# Changing an antibody Fv against a gamma-glutamylcyclotransferase family protein

The target is a gamma-glutamylcyclotransferase family protein from Chitinibacteraceae.

Target sequence: MSELVFVYGTLKQGCSNHHWMDKAPCLGSASTVAHYALYTIQYPFLYDGQALYPVEGEVYRVSMAGLHKLDILEAHPDDYCRRQIPVRLSDGAVVQAWTYFHPQPTGVLLERGVFEEVRR

Starting Fv, with heavy (HC) and light (LC) chains each numbered sequentially: VH: EVQLVESGGGLVQPGGSLRLSCAASGFTFSSYYMHWVRQAPGKGLEWVASIDPSDGSTSYADSVKGRFTISADTSKNTAYLQMNSLRAEDTAVYYCARDSDLPFWEYLFAYWGQGTLVTVSS VL: DIQMTQSPSSLSASVGDRVTITCRASQSIKADLAWYQQKPGKAPKLLIYSAIFLQSGVPSRFSGSRSGTDFTLTISSLQPEDFATYYCQQYLNVPTTFGQGTKVEIK

Co-folded model of the target and the binder:
Amino acid sequence: MSELVFVYGTLKQGCSNHHWMDKAPCLGSASTVAHYALYTIQYPFLYDGQALYPVEGEVYRVSMAGLHKLDILEAHPDDYCRRQIPVRLSDGAVVQAWTYFHPQPTGVLLERGVFEEVRR
Amino acid sequence: EVQLVESGGGLVQPGGSLRLSCAASGFTFSSYYMHWVRQAPGKGLEWVASIDPSDGSTSYADSVKGRFTISADTSKNTAYLQMNSLRAEDTAVYYCARDSDLPFWEYLFAYWGQGTLVTVSS
Amino acid sequence: DIQMTQSPSSLSASVGDRVTITCRASQSIKADLAWYQQKPGKAPKLLIYSAIFLQSGVPSRFSGSRSGTDFTLTISSLQPEDFATYYCQQYLNVPTTFGQGTKVEIK
């Protein structure tokens, strides 16, 4: 019926692809329990081949149709691959949320797990 | 209601110069990128140049770098394209365009003017 | 630079037909693809942005889809006013680039 999605990149509120969330309710800011790596060009790549830092983002509640719509943006499974991971909400609660990973990141490795979108 | 009106097109000899204007209304001019997109007769669309009127930053297609200059006058709500050293291949309808209302979508052309024809011929 | 290749370059169709136009990007552009309609003597009109989102005021018979670097514009039931040239555009990278266009003509 509904699914939780953790977004860390251009899907975040105020970012270029946020309209793909289609006004889905936001549960608030969150961070990943496990450590990963973020690489970026104009948009980020979440990579689980290096355990560097927790990644910061936001959790949304989406319908199954909403999740499949996000799969279009991320070209799942041929480009980004999603899986459920534990993420910690700002109130300390841990939830399982779908998160898009990339097996072959490119660009600049970020020093911390925070993506900030810049103008083109 | 967003409106963009181009003017300044005409016939010019190779090597000549021409200045196009795009008068804008119906929106806060400094809040949106302004663009020039051209279309040669019977051909497709080609992006030419862009400007952020808030800080004056610009970008250009390689085909026009060094010859064309985009500028904006926020007091007149007008963008300009100064075209120098014109060549026959610059013959086209030149459209002024504005980006969309979506954040970070400066190159999504949601609004277009009617176009102005530039003909470069002996 | 990112090249956008449209196919077909032209097609003939009748009112009521389902029409599909394709556009392929030379590298990943995610979903940063727009579709424009242009009638003779007129400026282009934005139809679809972000590959699948319908611009305000555009009839629901228009739709977009994405599979990897392949994008499609579909007109579910062609109307007389839909005979035009259609262009795709990638707007992920500067320089932003357009496909060469697809002319949809009356049969």

All structures, and all verdicts on whether a change strengthens, weakens or preserves binding, are computed rather than measured.

## 1. HC Y33R/F104W

With HC Y33R/F104W, predicted binding comes out about equal to that of the starting sequence. In CDR-H3, HC F104 rests against target C15, S16 and E117 through R119. Tryptophan trades target V118 for packing and a backbone hydrogen bond at G14, while HC W105 loses its hydrogen bond to the target S16 backbone. HC R33 replaces a marginal tyrosine contact with a positive charge near target R119, itself positive. Gains and costs may cancel, and neither change is kept.

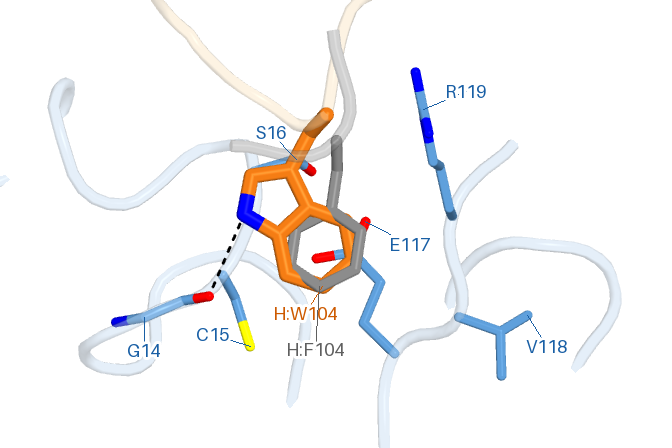
HC F104W beside target G14, C15, S16 and E117 through R119, with the old side chain gray, the new one orange and target residues blue. Throughout, dashed lines are the polar contacts of just the one model drawn; the text counts only contacts that most of the models share.

## 2. LC D32E

With LC D32E in place, modelled binding is about the same as for the parent sequence. LC D32 forms a salt bridge with target R120, whereas the longer glutamate only grazes target N17 and L73. The bridge from HC D52 to target R119 also goes, but HC Y33 gains a hydrogen bond to the target R120 backbone, which may compensate. Aspartate stays.

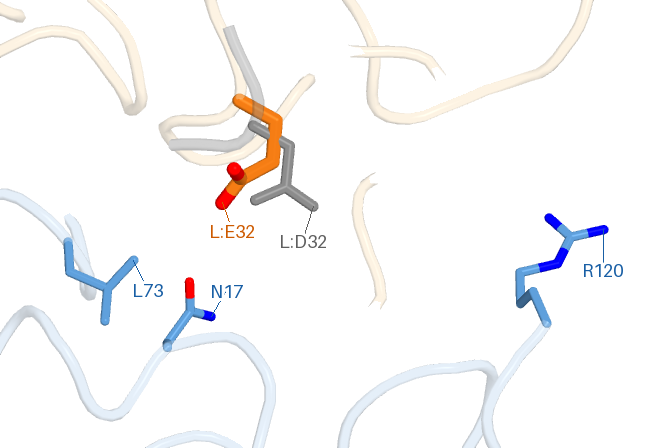
LC D32E with target N17, L73 and R120.

## 3. LC Y49K

LC Y49K is predicted to leave the Fv binding far less tightly. This framework tyrosine only brushes target H19, and the variant cannot be reliably placed on the target, so the contacts don't explain the loss. The ring may support the neighboring loops in a way a flexible, charged lysine cannot. The change is dropped.

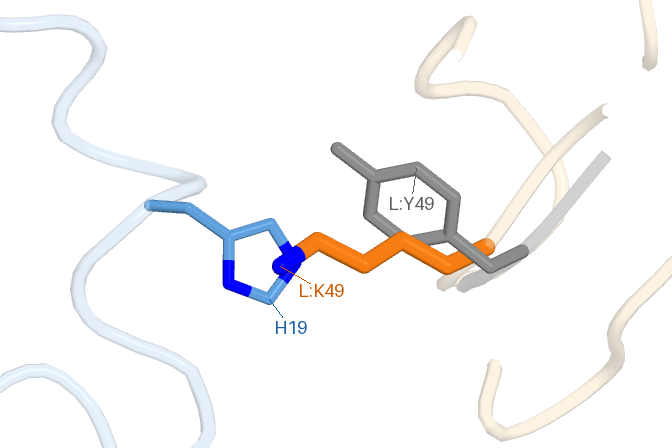
LC Y49K next to target H19.

## 4. LC S50P/Y91M

Against the parent sequence, LC S50P/Y91M computes as far worse. In CDR-L2, LC S50 hydrogen-bonds to target H19 and sits against H19 and W20, while LC Y91 hardly reaches target R120. No trustworthy complex emerges for the variant. Proline removes the hydroxyl and constrains the backbone, making it a plausible culprit, but losing the aromatic ring at LC 91 could matter too. Both are discarded.

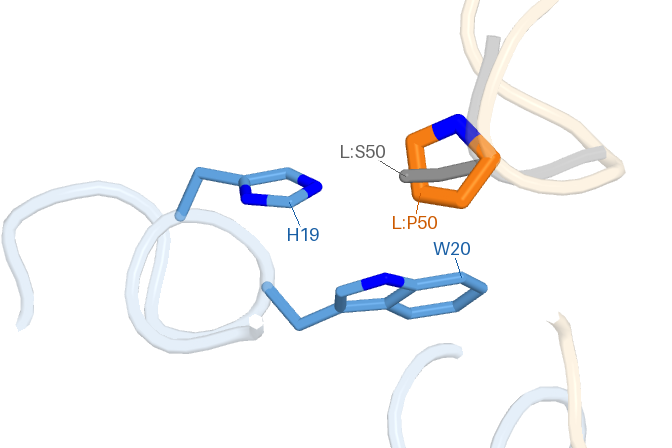
LC S50P with target H19 and W20.

## 5. LC Y49R/L92F

With LC Y49R/L92F, predicted binding comes out far weaker than for the parent sequence. In CDR-L3, LC L92 touches target Y43 and hydrogen-bonds through its backbone to target Q42. The variant's placement is too uncertain to read new contacts. Since a positive residue at LC 49 is enough to do the damage in variant 3, arginine is the likelier cause, and the pair is set aside.

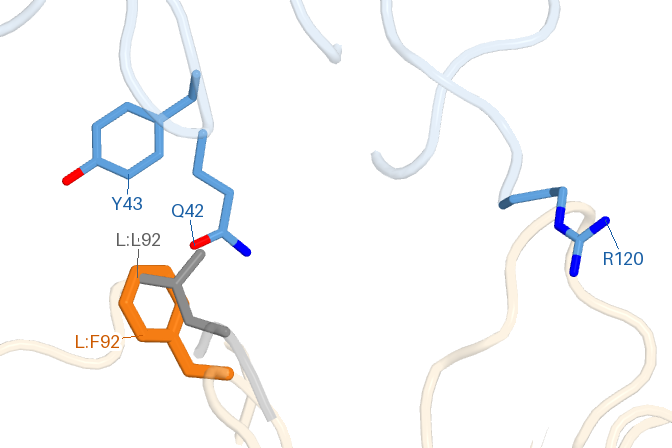
LC L92F among target Q42, Y43 and R120.

## 6. LC S50L

With LC S50L in place, computed binding is far weaker than for the parent sequence. There is no dependable bound structure, but leucine cannot make serine's hydrogen bond to target H19 and may be too bulky beside target W20. This single change shows that LC 50 is sensitive in its own right. Serine stays.

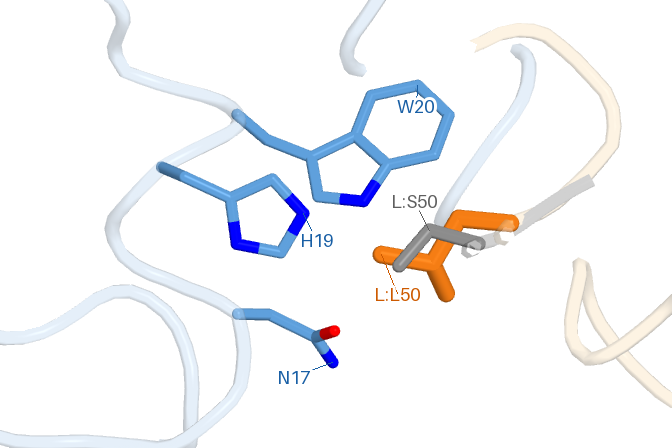
LC S50L with target N17, H19 and W20.

## 7. HC F104Y / LC K30R

HC F104Y / LC K30R is expected to leave the Fv binding more tightly. Both positions keep their partners: HC Y104 lies against target C15, S16 and E117 through R119, and LC R30 retains the packing with target Y43 and the salt bridge to E74.

Arginine's flat guanidinium group may suit a site with both a ring and a carboxylate, while tyrosine adds a hydroxyl in fairly polar surroundings. The contacts don't reveal which change helps. Both enter the parent sequence.

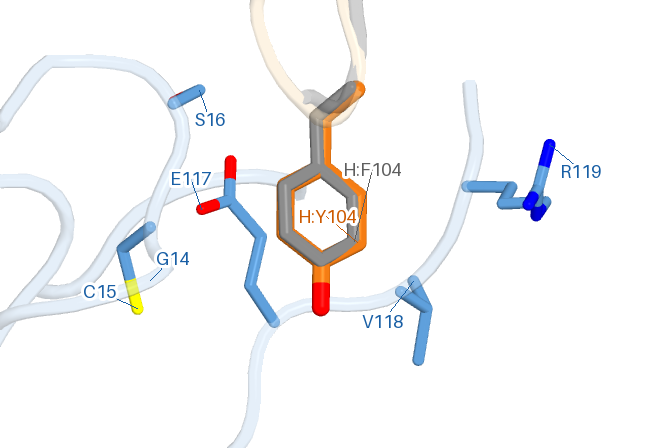
HC F104Y with target G14 through S16 and E117 through R119.

## 8. HC S31N

Compared with the new parent sequence, HC S31N is predicted to be roughly equivalent. Neither residue at this CDR-H1 position makes lasting contact with the target. A backbone hydrogen bond appears from LC L92 to target R120 without evident benefit, and the change is not adopted here.

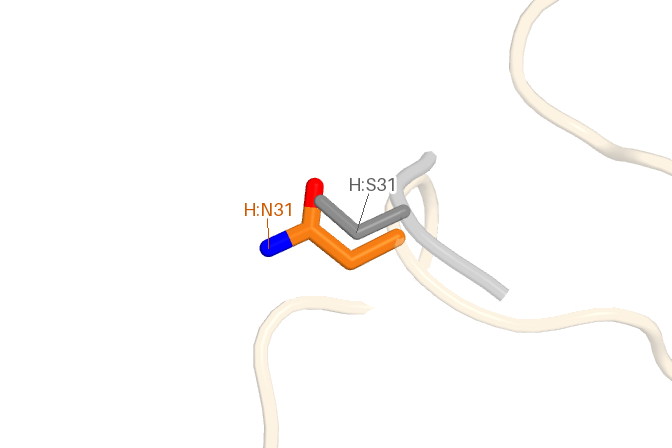
HC S31N, with no target residue near enough to draw.

## 9. LC R30N/S50T

With LC R30N/S50T, modelled binding comes out far weaker than for the parent sequence. The variant has no convincing bound arrangement. Neutral asparagine cannot replace the salt bridge from LC R30 to target E74. Threonine keeps a hydroxyl at LC 50, but its extra methyl could crowd target H19 and W20. Either change or both could be responsible, and neither is kept.

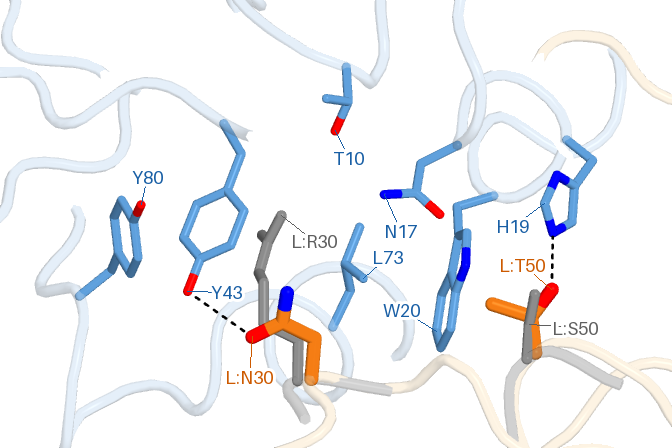
LC R30N/S50T with target T10, N17, H19, W20, Y43, L73 and Y80.

## 10. HC S31N / LC L92F

With HC S31N / LC L92F in place, predicted binding is stronger than for the parent sequence. HC N31 still has no stable target partner. LC F92 meets target Y43, as leucine does, and adds a backbone hydrogen bond to target R120. Elsewhere, HC L102 now touches target H19, and LC R66 packs against target I72.

Because HC S31N alone makes little difference, phenylalanine probably drives the gain, perhaps through ring-to-ring packing. That also points to LC Y49R as the problem in variant 5. Both changes carry forward.

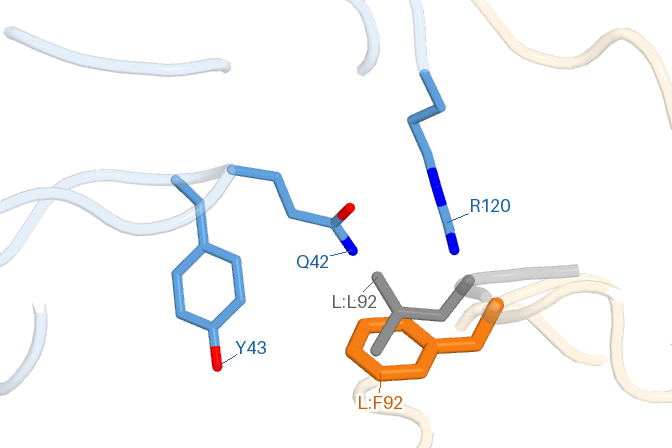
LC L92F with target Q42, Y43 and R120.

## 11. LC R30N

LC R30N is predicted to leave the Fv binding much less tightly. Asparagine still contacts target Y43 and even hydrogen-bonds to it, but the salt bridge to target E74 is gone, as is the contact of HC L102 with target H19. A neutral hydrogen bond seems a poor substitute for the charge pair. This change could account for variant 9, leaving the effect of LC S50T unresolved. Arginine stays.

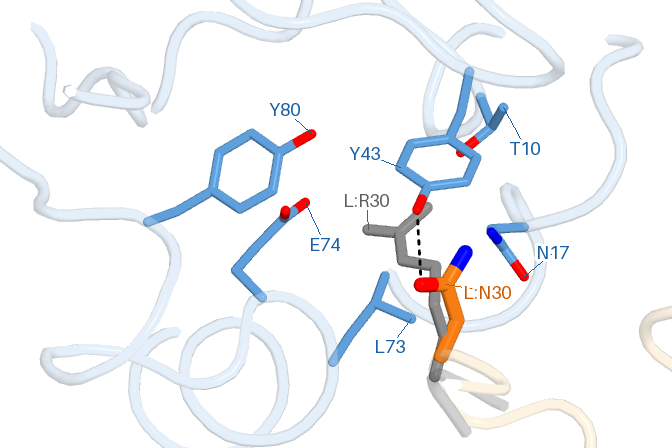
LC R30N with target residues including Y43, L73 and E74.

## 12. LC F53W

Set against the parent sequence, LC F53W computes as about equal. LC F53 covers target H19 and W20, and the larger indole extends to target D22 and K69 as well. Touching these charged residues apparently adds little, so a wider footprint need not improve a design. Phenylalanine is retained.

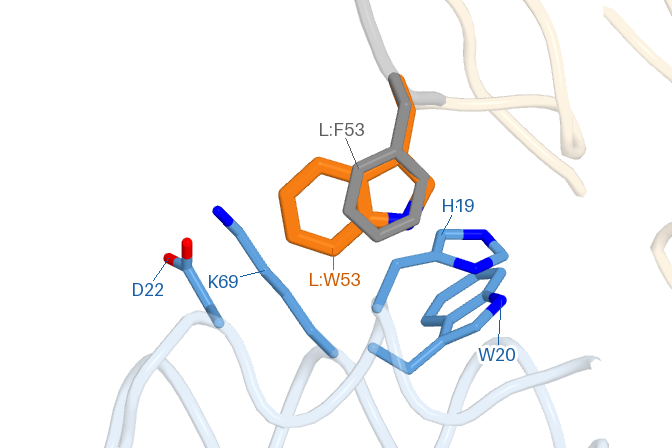
LC F53W with target H19, W20, D22 and K69.

## 13. HC W105K

With HC W105K, predicted binding comes out stronger than for the parent sequence. Tryptophan lies against target S16 and hydrogen-bonds to its backbone. Lysine keeps only the packing, and LC R66 loses its packing against target I72, so the contacts don't explain the gain. Possibly a flexible, polar side chain is easier to accommodate here than a bulky indole. Lysine joins the parent sequence.

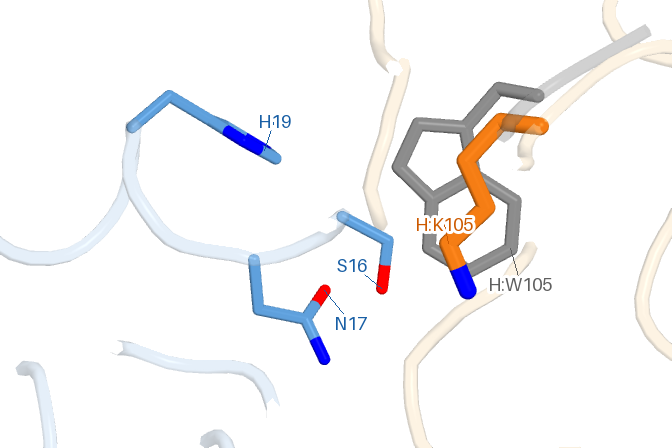
HC W105K with target S16, N17 and H19.

## 14. LC A31L

With LC A31L in place, modelled binding is far weaker than for the parent sequence. Alanine sits against target W20, and leucine also reaches target L73. HC P103 gains contact with target G14, and LC R30 hydrogen-bonds to the target L73 backbone. However, LC I52 loses target K69 and I72, and HC Y104 loses target S16. The larger side chain may act as a wedge, shifting CDR-L2 away from the target helix. Alanine stays.

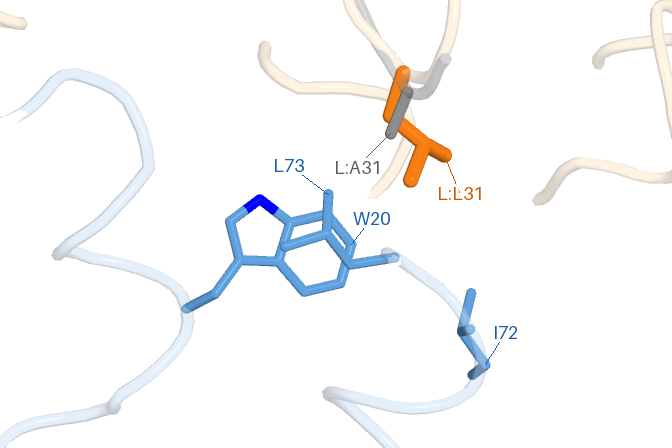
LC A31L with target W20, I72 and L73.

## 15. HC F109I

HC F109I is expected to leave the Fv binding about as tightly as before. Neither side chain at this CDR-H3 position consistently touches the target, and swapping one hydrophobic residue for another appears tolerated. The parent sequence is unchanged.

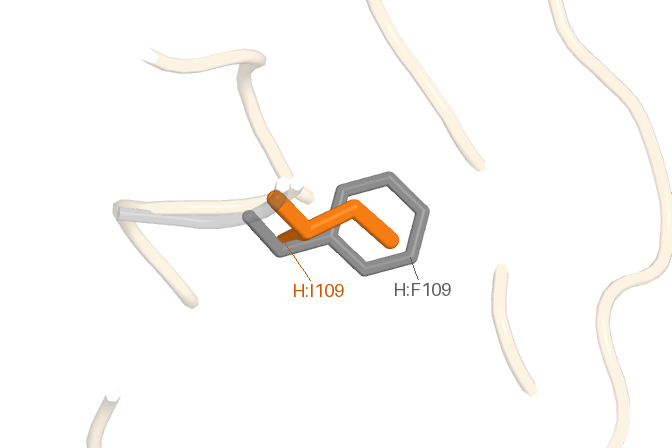
HC F109I, with no target residue within drawing distance.

## 16. HC E106Y

Relative to the parent sequence, HC E106Y is predicted to bind better. Glutamate forms a salt bridge with target R119. Tyrosine instead packs along target R119 and R120 and hydrogen-bonds to the R120 backbone. HC Y33 also gains a bond to that backbone, while HC Y104 loses contact with target S16.

Arginines offer broad surfaces to aromatic rings, and HC D52 still pairs with target R119, which may make a second acidic partner dispensable. The change is kept.

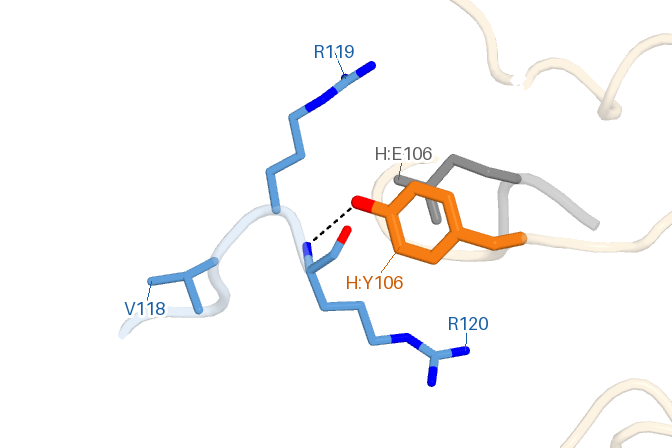
HC E106Y with target V118, R119 and R120.

## The resulting design and what the target wants

The best design overall is variant 16, carrying HC S31N/F104Y/W105K/E106Y and LC K30R/L92F. It is predicted to bind far better than the starting Fv, with a confidently modelled interface.

Final sequence: VH: EVQLVESGGGLVQPGGSLRLSCAASGFTFSNYYMHWVRQAPGKGLEWVASIDPSDGSTSYADSVKGRFTISADTSKNTAYLQMNSLRAEDTAVYYCARDSDLPYKYYLFAYWGQGTLVTVSS VL: DIQMTQSPSSLSASVGDRVTITCRASQSIRADLAWYQQKPGKAPKLLIYSAIFLQSGVPSRFSGSRSGTDFTLTISSLQPEDFATYYCQQYFNVPTTFGQGTKVEIK

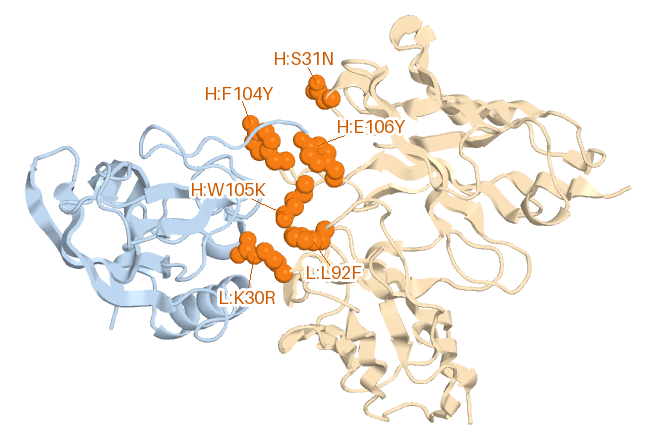
The whole final complex, with the target pale blue, the Fv pale orange and side chains that differ from the start as orange spheres.

On the HC side, the predictions favor aromatic residues at 104 and 106 against the target's C-terminal E117 through R120, with HC D52 supplying the salt bridge and HC Y33 a hydrogen bond to the target backbone. HC L102 and P103 cover target H19, G14 and C15. Beside target S16, lysine is preferred to tryptophan at HC 105.

On the LC side, they favor a long, positive side chain at 30 for target E74 and Y43, and probably an aromatic at 92 for that same tyrosine. Around target H19 and W20, they favor the small LC A31 and S50, flanked by the hydrophobic LC I52 and F53.

They argue against leucine's bulk at LC 31 or 50, a short neutral residue at LC 30, and a positive residue in place of LC Y49, even though that tyrosine scarcely meets the target.